Engineer: The target is shikimate kinase from Actinomycetota: MAPRVILIGPMGSGKTTIGQLVASNLGIAFRDTDHVIEERAGKSVSDIFLEDGEDEFRILEKKVLRDELLSDDTVLALGGGAPISVDAQSALRAIASPVIYLDISLATVAPRIGFNRDRPLLLHNPRGQWQTLMEARRPIYESIADSVIDVNEKSESEIVSLVLEVLK

The starting antibody Fv is: VH: QVQLVQSGAEVKKPGSSVKVSCKASGGSLNNTIVNWVRQAPGQGLEWMGGIDHNEGTTNYAQKFQGRVTITADKSTSTAYMELSSLRSEDTAVYYCARAPIGEFLSGKILSVWGQGTTVTVSS VL: QSVLTQPPSASGTPGQRVTISCSGSSSNIGSSGVNWYQQLPGTAPKLLIYDDNNRFSGVPDRFSGSKSGTSASLAISGLQSEDEADYYCAAVDSSLGEFVFGGGIKLTVL

A model of the two together, with the target as the first chain:
Amino acid sequence: MAPRVILIGPMGSGKTTIGQLVASNLGIAFRDTDHVIEERAGKSVSDIFLEDGEDEFRILEKKVLRDELLSDDTVLALGGGAPISVDAQSALRAIASPVIYLDISLATVAPRIGFNRDRPLLLHNPRGQWQTLMEARRPIYESIADSVIDVNEKSESEIVSLVLEVLK
Amino acid sequence: QVQLVQSGAEVKKPGSSVKVSCKASGGSLNNTIVNWVRQAPGQGLEWMGGIDHNEGTTNYAQKFQGRVTITADKSTSTAYMELSSLRSEDTAVYYCARAPIGEFLSGKILSVWGQGTTVTVSS
Amino acid sequence: QSVLTQPPSASGTPGQRVTISCSGSSSNIGSSGVNWYQQLPGTAPKLLIYDDNNRFSGVPDRFSGSKSGTSASLAISGLQSEDEADYYCAAVDSSLGEFVFGGGIKLTVL
């Protein structure tokens, strides 16, 4: 079996919140690849990066994605980096499940994740980092998505309705 | 497990230079800031500077500007710190520590530390 | 002289709760996450707490961090003899553009 719907997009786009609401509306399970990664590792994603490093996180992320794409009828939210590898892109293009990209702007996401309060420190700029990642990732999200939903200036209920409409 | 392994202890004369290495094993320094922190005998921790291991961009504490050079060799997952014009006050343990950068982390958290390298400056 | 101020020492007895303080300013603690490091005698520092209140993997839950304004605290409940160590707060200072450590506090377990 495959997921009923797959949600992609950057950190702060609302994949978890919207995914949970959609799953509740459909009466099916919600799954999140970052949460599954944490379950398998026995520690938070931050602790995986801090202790093991990004390379080890990406290895586990690829395994989790492969498994979750074969799971039962679910609403599946993908971590922001999960769809990026060539193998992940190929799998997501080939899957019959609808892939929905929740598209969010920097202006909308910055207050949600505290970017406004941070200053560039020690060679890094959180606002610039998000923008650089998004510039690299947006073409990938757009190429693998079956539908794009602009989440800016919309309520959660409006976004849920748009997702459910795509699934009809 | 990622470990940082530093080069061995050194005894140096005043006016000379020292270069300490910091090599990752069981992992890499990709997407990290490698920081150098020293500790004189009986004293606290003192940040000297850091390097973005991938891009090679450096930031040095003002106190060490002009005397410290931090470099990276991506092919061997090794960072280096060189301190020139050594004085007796530079006698200390020198640590490297890595701080991951990524969509979850901004490079501010020194999560993995090397074992330290003792540098003794005496005539 | 660090821009982060810690008392030079503290003490407690086994089983007690102790609180270790760190005072800064709006350019550091007030705008940056605060991290806490433990240094046992003769060893490298190790991370205990990151971003004010998150325990690092493997750190006992009797360690906790908090921040209020420009001050941060590390609390150790159920004090044990192995907690005898030096403790450092750390942050980034935006005015200096530098990573800064507090002066450290020696905790003695009586």

Analyst: The structures here are modeled, so every effect on binding is a prediction rather than a measurement.

Engineer: Is H:Ser111Trp in CDR-H3, with L:Ser31Asn in CDR-L1, likely to gain or lose affinity? I number each chain sequentially, with H: for heavy, L: for light and no prefix for the target.

Analyst: It is predicted to lose a great deal. H:Ser111 lies against Leu50 and hydrogen-bonds to its backbone, while L:Ser31 only grazes Arg117 and Asp118. The mutant has no reliable bound pose. Tryptophan may be too large for the serine's place, but neither change can be blamed alone. The starting design remains the reference.

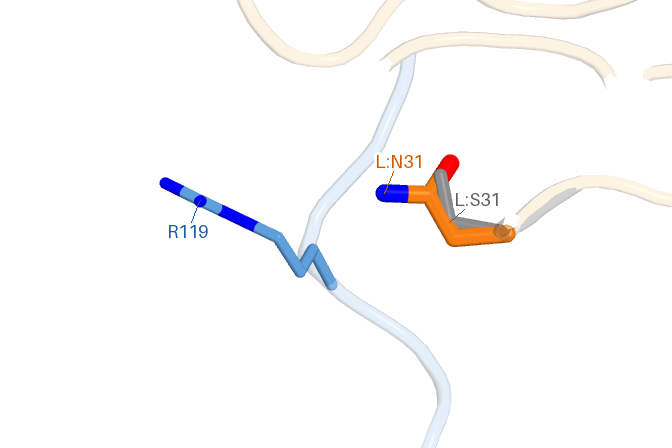
L:Ser31Asn near Arg119, laid onto the reference pose, with the old side chain gray, the new one orange and the target blue. Only one of the repeated predictions is pictured each time, with dashes for its possible hydrogen bonds; the text counts only contacts that most of the models share.

Engineer: How should H:Gly50Val in CDR-H2, with H:Leu105Ser in CDR-H3, rank against the reference?

Analyst: About level in predicted binding. The glycine hardly reaches Leu123, whereas valine rests against Leu122. Meanwhile, serine gives up the leucine's packing against Phe49 and Leu50, only brushing the latter. One hydrophobic gain may offset one loss. Neither change is kept.

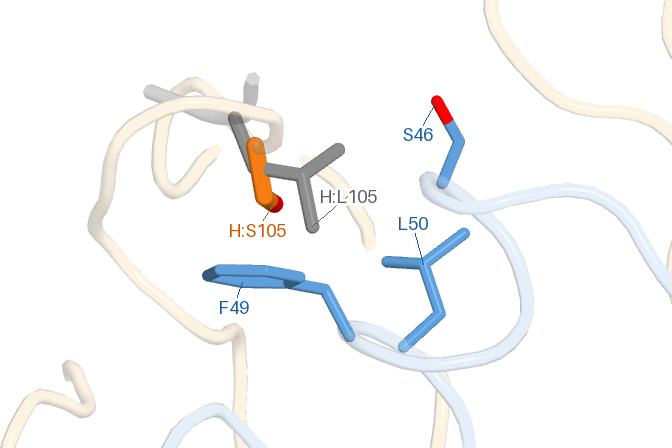
H:Leu105Ser with Ser46, Phe49 and Leu50.

Engineer: Is H:Ile109Glu in CDR-H3, with L:Ser57Asn in CDR-L2, expected to increase affinity?

Analyst: No, a large decrease is expected. In the reference, H:Ile109 packs against Leu50, and L:Ser57 touches Asp47 and hydrogen-bonds to Glu51. The mutant cannot be placed with confidence, but a carboxylate would plausibly be unwelcome beside a leucine on an acidic helix.

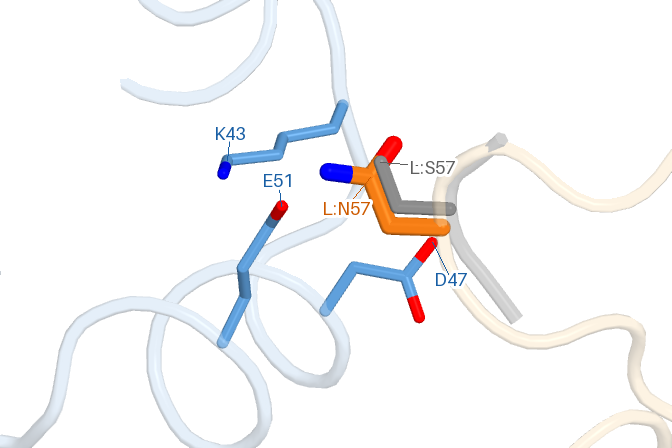
L:Ser57Asn laid onto the reference pose, with Lys43, Asp47 and Glu51.

Engineer: What's the binding verdict on H:Leu105Phe with H:Ile109Leu, both in CDR-H3?

Analyst: Unfavorable: much weaker predicted binding. Phenylalanine keeps the contacts with Phe49 and Leu50 and adds Ser46, and the new leucine still meets Leu50. The contacts don't explain the drop, though staying hydrophobic is evidently not enough.

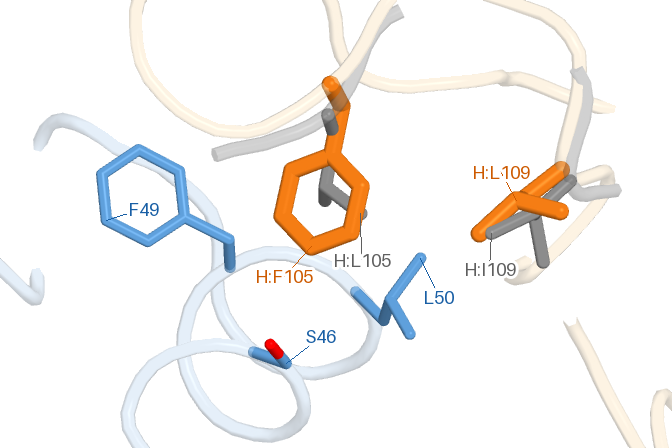
H:Leu105Phe and H:Ile109Leu with Ser46, Phe49 and Leu50.

Engineer: Should H:Phe104Tyr in CDR-H3 and L:Phe56Leu in CDR-L2 go into the affinity-maturation round?

Analyst: Yes, the pair is predicted to boost binding and becomes the reference. Tyrosine keeps the ring among Val45, Phe49 and Phe57, adds contacts with Met11 and Asp34, and hydrogen-bonds to Asp34. Its hydroxyl seems suited to a hydrophobic pocket with an acid at the edge. L:Leu56 meets Leu50 and Glu51 as the phenylalanine does. Elsewhere, H:Arg98 gains a hydrogen bond to the Phe49 backbone, and L:Ser57 trades its Glu51 bond for contact with Lys43. Tyrosine offers the clearer rationale, but the gain belongs to the pair.

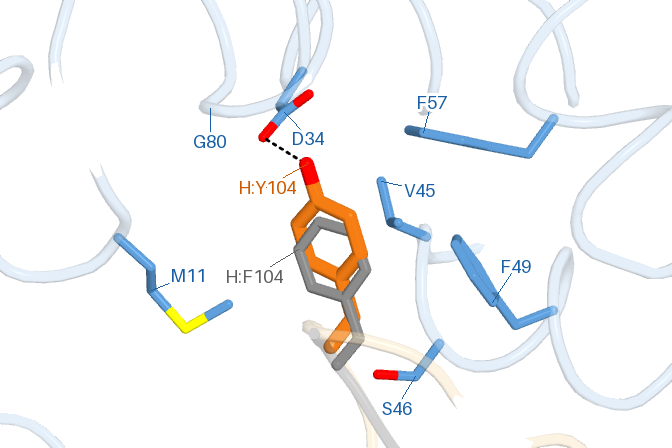
H:Phe104Tyr with Met11, Asp34, Val45, Phe49 and Phe57.

Engineer: Could H:Asn31Gln in CDR-H1, H:Asp52Leu in CDR-H2, the framework change L:Tyr50Glu and L:Ser57Asn together boost binding?

Analyst: No, they are predicted to reduce it sharply, and no dependable pose emerges. In the reference, H:Asn31 hydrogen-bonds to Glu54, H:Asp52 has no stable contact, and L:Ser57 lies against Lys43 and Asp47. L:Tyr50 covers Ser46 and Leu50 and hydrogen-bonds to Asp47. Glutamate there would remove the ring and put one acid beside another, which is one possible cause.

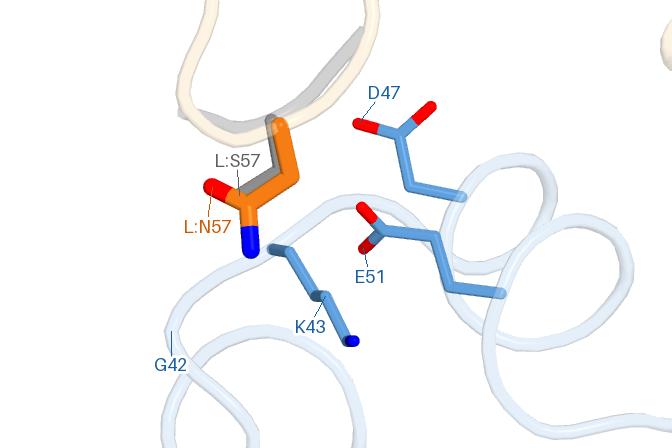
L:Ser57Asn laid onto the reference pose, with Gly42, Lys43, Asp47 and Glu51.

Engineer: Assess whether H:Gly102Ser in CDR-H3, with L:Gly97Ser in CDR-L3, is likely to gain or lose affinity.

Analyst: A gain is predicted, and both changes join the reference. H:Gly102 makes a backbone hydrogen bond to Gln129, while the serine in this model packs against Phe49. L:Ser97 lightly touches Leu121, where glycine has no lasting contact. Replacing glycines may also stiffen the loops, although that is an inference.

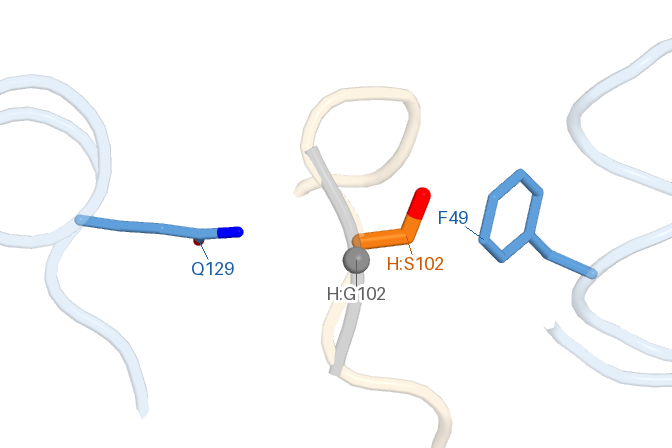
H:Gly102Ser with Phe49 and Gln129.

Engineer: Where does a mutant rank with H:Leu29Phe in CDR-H1, H:Ser106Lys in CDR-H3, L:Gly33Tyr in CDR-L1 and L:Ser94Asp in CDR-L3?

Analyst: Above the reference in predicted binding, so all four are carried forward. L:Ser94 only skims Leu121, but aspartate forms salt bridges with Arg117 and Arg119. L:Tyr33 lies against Phe115 and hydrogen-bonds to its backbone, where glycine has no steady contact. An acid and a ring appear to complement this basic, aromatic loop.

H:Lys106 brushes Ile113, His124 and Pro126, compared with just His124 for serine, and neither residue at H:29 engages the target. L:Leu56 loses a contact with Asp47. The light-chain changes look the likeliest contributors, but neither is isolated.

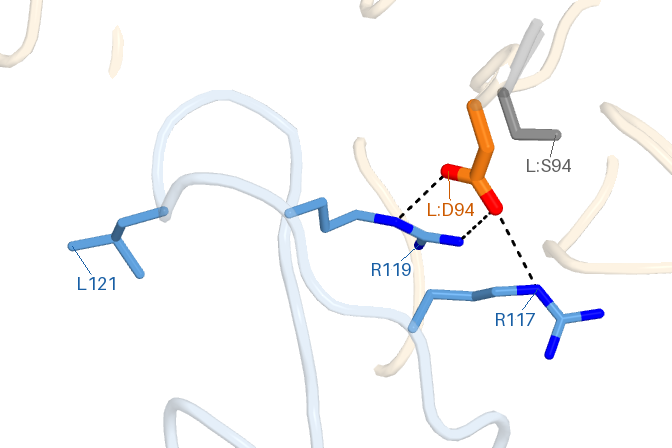
L:Ser94Asp with Arg117, Arg119 and Leu121.

Engineer: Is affinity expected to rise with H:Asp52Asn plus the CDR-H3 changes H:Ser102Gly, H:Tyr104Phe and H:Lys108Arg?

Analyst: No, a steep fall is expected. Phenylalanine stays in the pocket but cannot hydrogen-bond to Asp34. H:Ser102, which in the current reference both meets Phe49 and bonds to Gln129 through its backbone, gives way to a glycine that only grazes them. Arginine keeps the lysine's bond to the Leu122 backbone but loses its packing against Leu123 and His124. The bond from H:Asn30 to Asp55 also goes, and H:Glu103 sits near the like-charged Glu54. A new contact between H:Asn52 and Leu123 apparently cannot compensate.

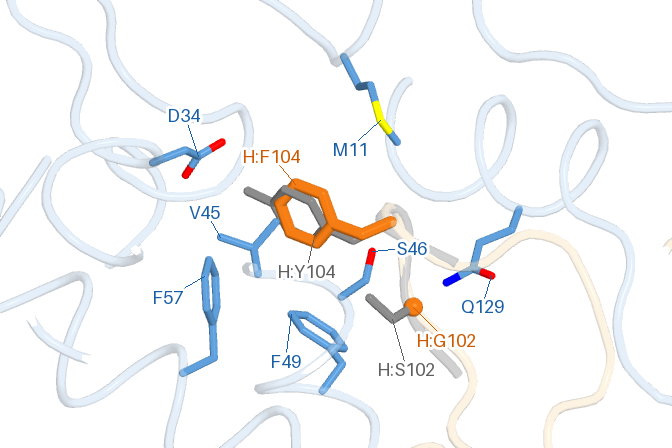
H:Tyr104Phe and H:Ser102Gly with Asp34, Phe49, Phe57 and Gln129.

Engineer: What's the verdict on H:Ser102Gly and H:Tyr104Phe with H:Lys106Ser and H:Lys108His?

Analyst: Unfavorable, with far weaker binding predicted. Glycine keeps the Gln129 bond this time, and H:Ser106 rests against Pro126. However, H:Phe104 lacks the hydrogen bonds to Asp34 and Ser46, and histidine exchanges the lysine's hold on Leu122 through His124 for a faint touch on Leu121. H:Arg98 also loses its bond to Phe49, so the cost may be spread along CDR-H3.

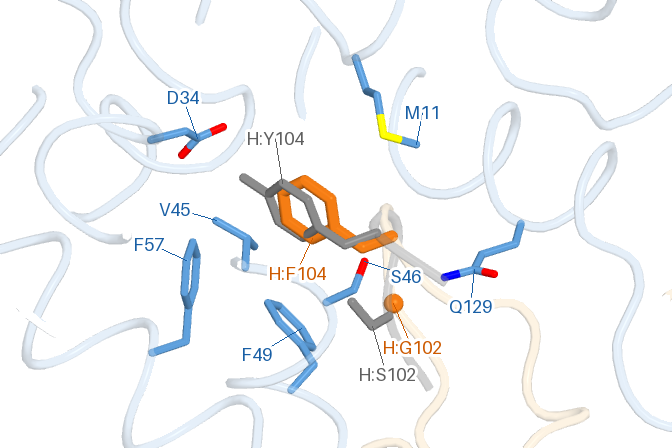
H:Tyr104Phe and H:Ser102Gly with Asp34, Ser46, Phe49 and Gln129.

Engineer: Should H:Leu105Asn, L:Ser32Trp in CDR-L1, L:Tyr50Leu and L:Asp94Trp go forward for maturation?

Analyst: No, they are predicted to undermine binding badly. L:Trp94 lies against Arg119 but forfeits both salt bridges. L:Leu50 still touches the target's Leu50, without the tyrosine's Ser46 contact or Asp47 bond. H:Asn105 keeps Leu50 and turns packing against Ser46 into hydrogen bonding, while L:Trp32 meets Leu121 where serine only skims Phe115 and Arg119. Those additions seem a poor exchange for the lost interactions with charged residues.

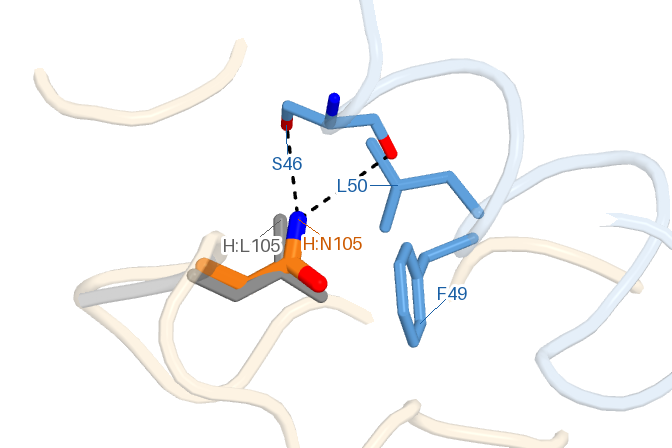
H:Leu105Asn with Ser46, Phe49 and Leu50.

Engineer: Could H:Ser102Phe, H:Lys108Pro, L:Tyr33Gly and L:Asp94Val strengthen binding?

Analyst: No, modeled binding is greatly reduced. H:Phe102 contacts Val45 and Phe49 but lacks the Gln129 bond. Proline meets Leu121, Leu122 and His124 without the lysine's hydrogen bond. On the light chain, glycine lets go of Phe115, and valine cannot pair with the arginines. Releasing that loop plausibly outweighs the new hydrophobic contacts.

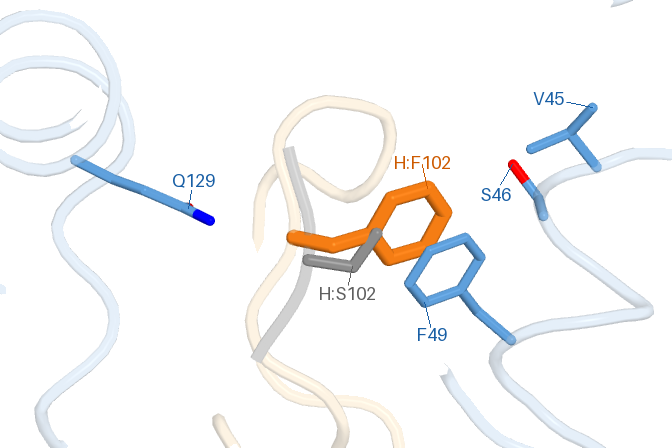
H:Ser102Phe with Val45, Ser46, Phe49 and Gln129.

Engineer: Is a mutant with H:Ser102Gly, H:Tyr104Phe, L:Tyr33Gly and L:Asp94Val likely to gain or lose affinity?

Analyst: A large loss is predicted. The heavy-chain changes remove the serine's packing against Phe49 and the tyrosine's bonds to Asp34 and Ser46. The light-chain changes remove the Phe115 contacts and the salt bridges, leaving valine just grazing Arg119. Two separate anchors appear to weaken at once.

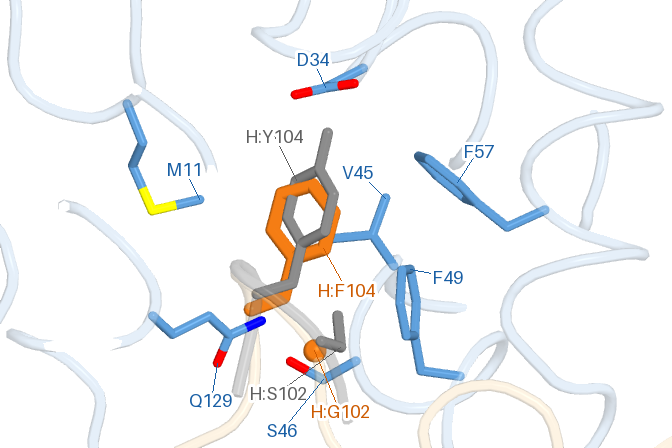
H:Tyr104Phe and H:Ser102Gly with Met11, Asp34, Ser46, Phe49 and Gln129.

Engineer: How should H:Ser28Thr in CDR-H1, with H:Lys108Trp, be ranked?

Analyst: Roughly level with the reference in predicted binding, so neither is adopted. Threonine turns a slight touch on Asp55 into a hydrogen bond. Tryptophan loses the Leu122 bond but preserves packing against both Leu123 and His124, unlike arginine, histidine or proline. That packing may matter more than the charge, though other shifts blur the comparison. H:Thr57 and H:Asn59 gain contact with Leu123, for example, while H:Ser102 loses its Gln129 bond and L:Tyr33 its packing against Phe115.

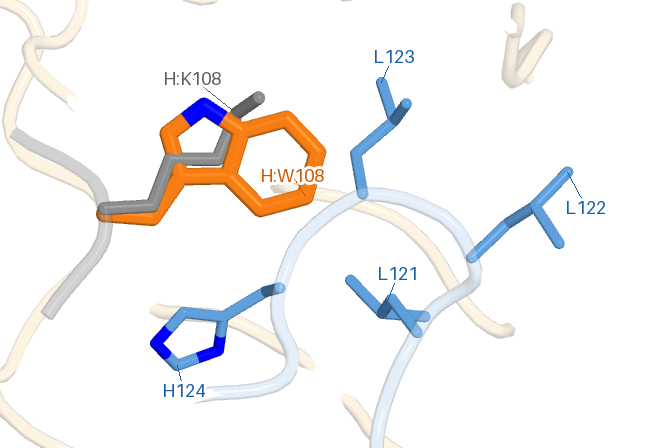
H:Lys108Trp with Leu121, Leu122, Leu123 and His124.

Engineer: Are H:Tyr104Phe, H:Lys106Ser, L:Ser32Asn and L:Tyr33Gly expected to increase affinity?

Analyst: No, a large decrease is expected. H:Phe104 keeps Val45, Phe49 and Phe57 but loses Met11, Asp34 and Ser46, and L:Gly33 leaves Phe115. The residues at H:106 and L:32 make marginal contact at most, before or after. Since H:Ser102 and L:Asp94 are still present, suspicion falls on the two missing tyrosines.

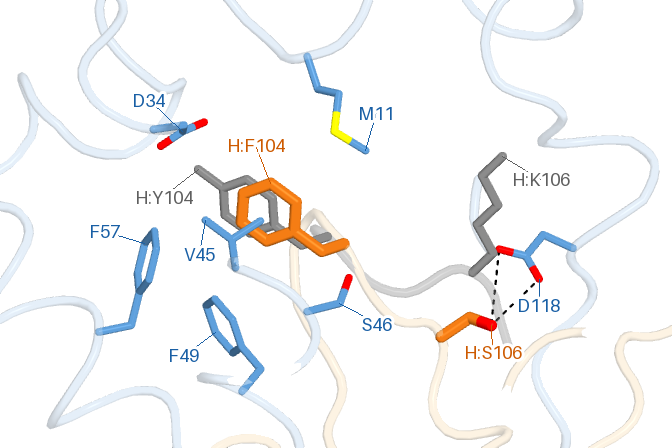
H:Tyr104Phe and H:Lys106Ser with Met11, Asp34, Phe49, Phe57 and Asp118.

Engineer: Which design is best overall?

Analyst: The one carrying H:Leu29Phe, H:Gly102Ser, H:Phe104Tyr, H:Ser106Lys, L:Gly33Tyr, L:Phe56Leu, L:Ser94Asp and L:Gly97Ser. It is predicted to bind far better than the start, with a confidently modeled interface. Its sequence is: VH: QVQLVQSGAEVKKPGSSVKVSCKASGGSFNNTIVNWVRQAPGQGLEWMGGIDHNEGTTNYAQKFQGRVTITADKSTSTAYMELSSLRSEDTAVYYCARAPISEYLKGKILSVWGQGTTVTVSS VL: QSVLTQPPSASGTPGQRVTISCSGSSSNIGSSYVNWYQQLPGTAPKLLIYDDNNRLSGVPDRFSGSKSGTSASLAISGLQSEDEADYYCAAVDDSLSEFVFGGGIKLTVL

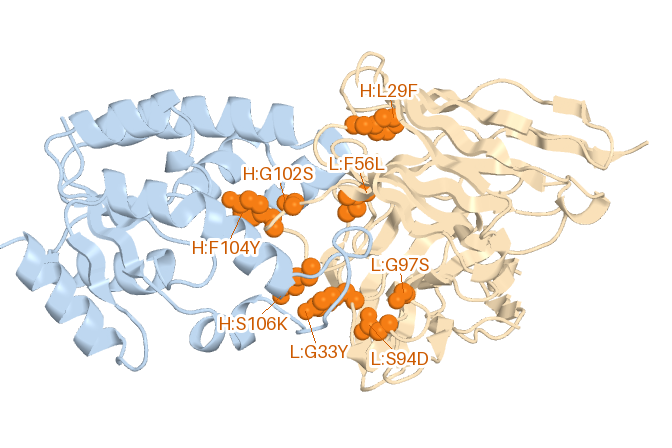
The final complex, with the target pale blue, the binder pale orange and the side chains that differ from the start as orange spheres.

Engineer: What does this target want from a binder?

Analyst: The predictions favor tyrosine at H:104, with its ring among Met11, Val45, Phe49 and Phe57 and its hydroxyl at Asp34. Every mutant that returns it to phenylalanine fares far worse, although always alongside other changes. They also favor acids facing the target's arginines, with L:Asp94 at Arg117 and Arg119 and the unchanged H:Glu103 at Arg137, plus L:Tyr33 against Phe115.

Around Phe49 and Leu50, the favored arrangement has small serines at H:102 and H:111, aliphatic H:Leu105 and H:Ile109, and L:Tyr50 bonding to Asp47. H:108 appears to need a side chain that lies along Leu123 and His124, as lysine and tryptophan do.

With no change seen alone, the cautions are inferences. The predictions argue against extra bulk or negative charge beside Leu50, and against giving up the tyrosine hydrogen bonds or the salt bridges for hydrophobic contact alone.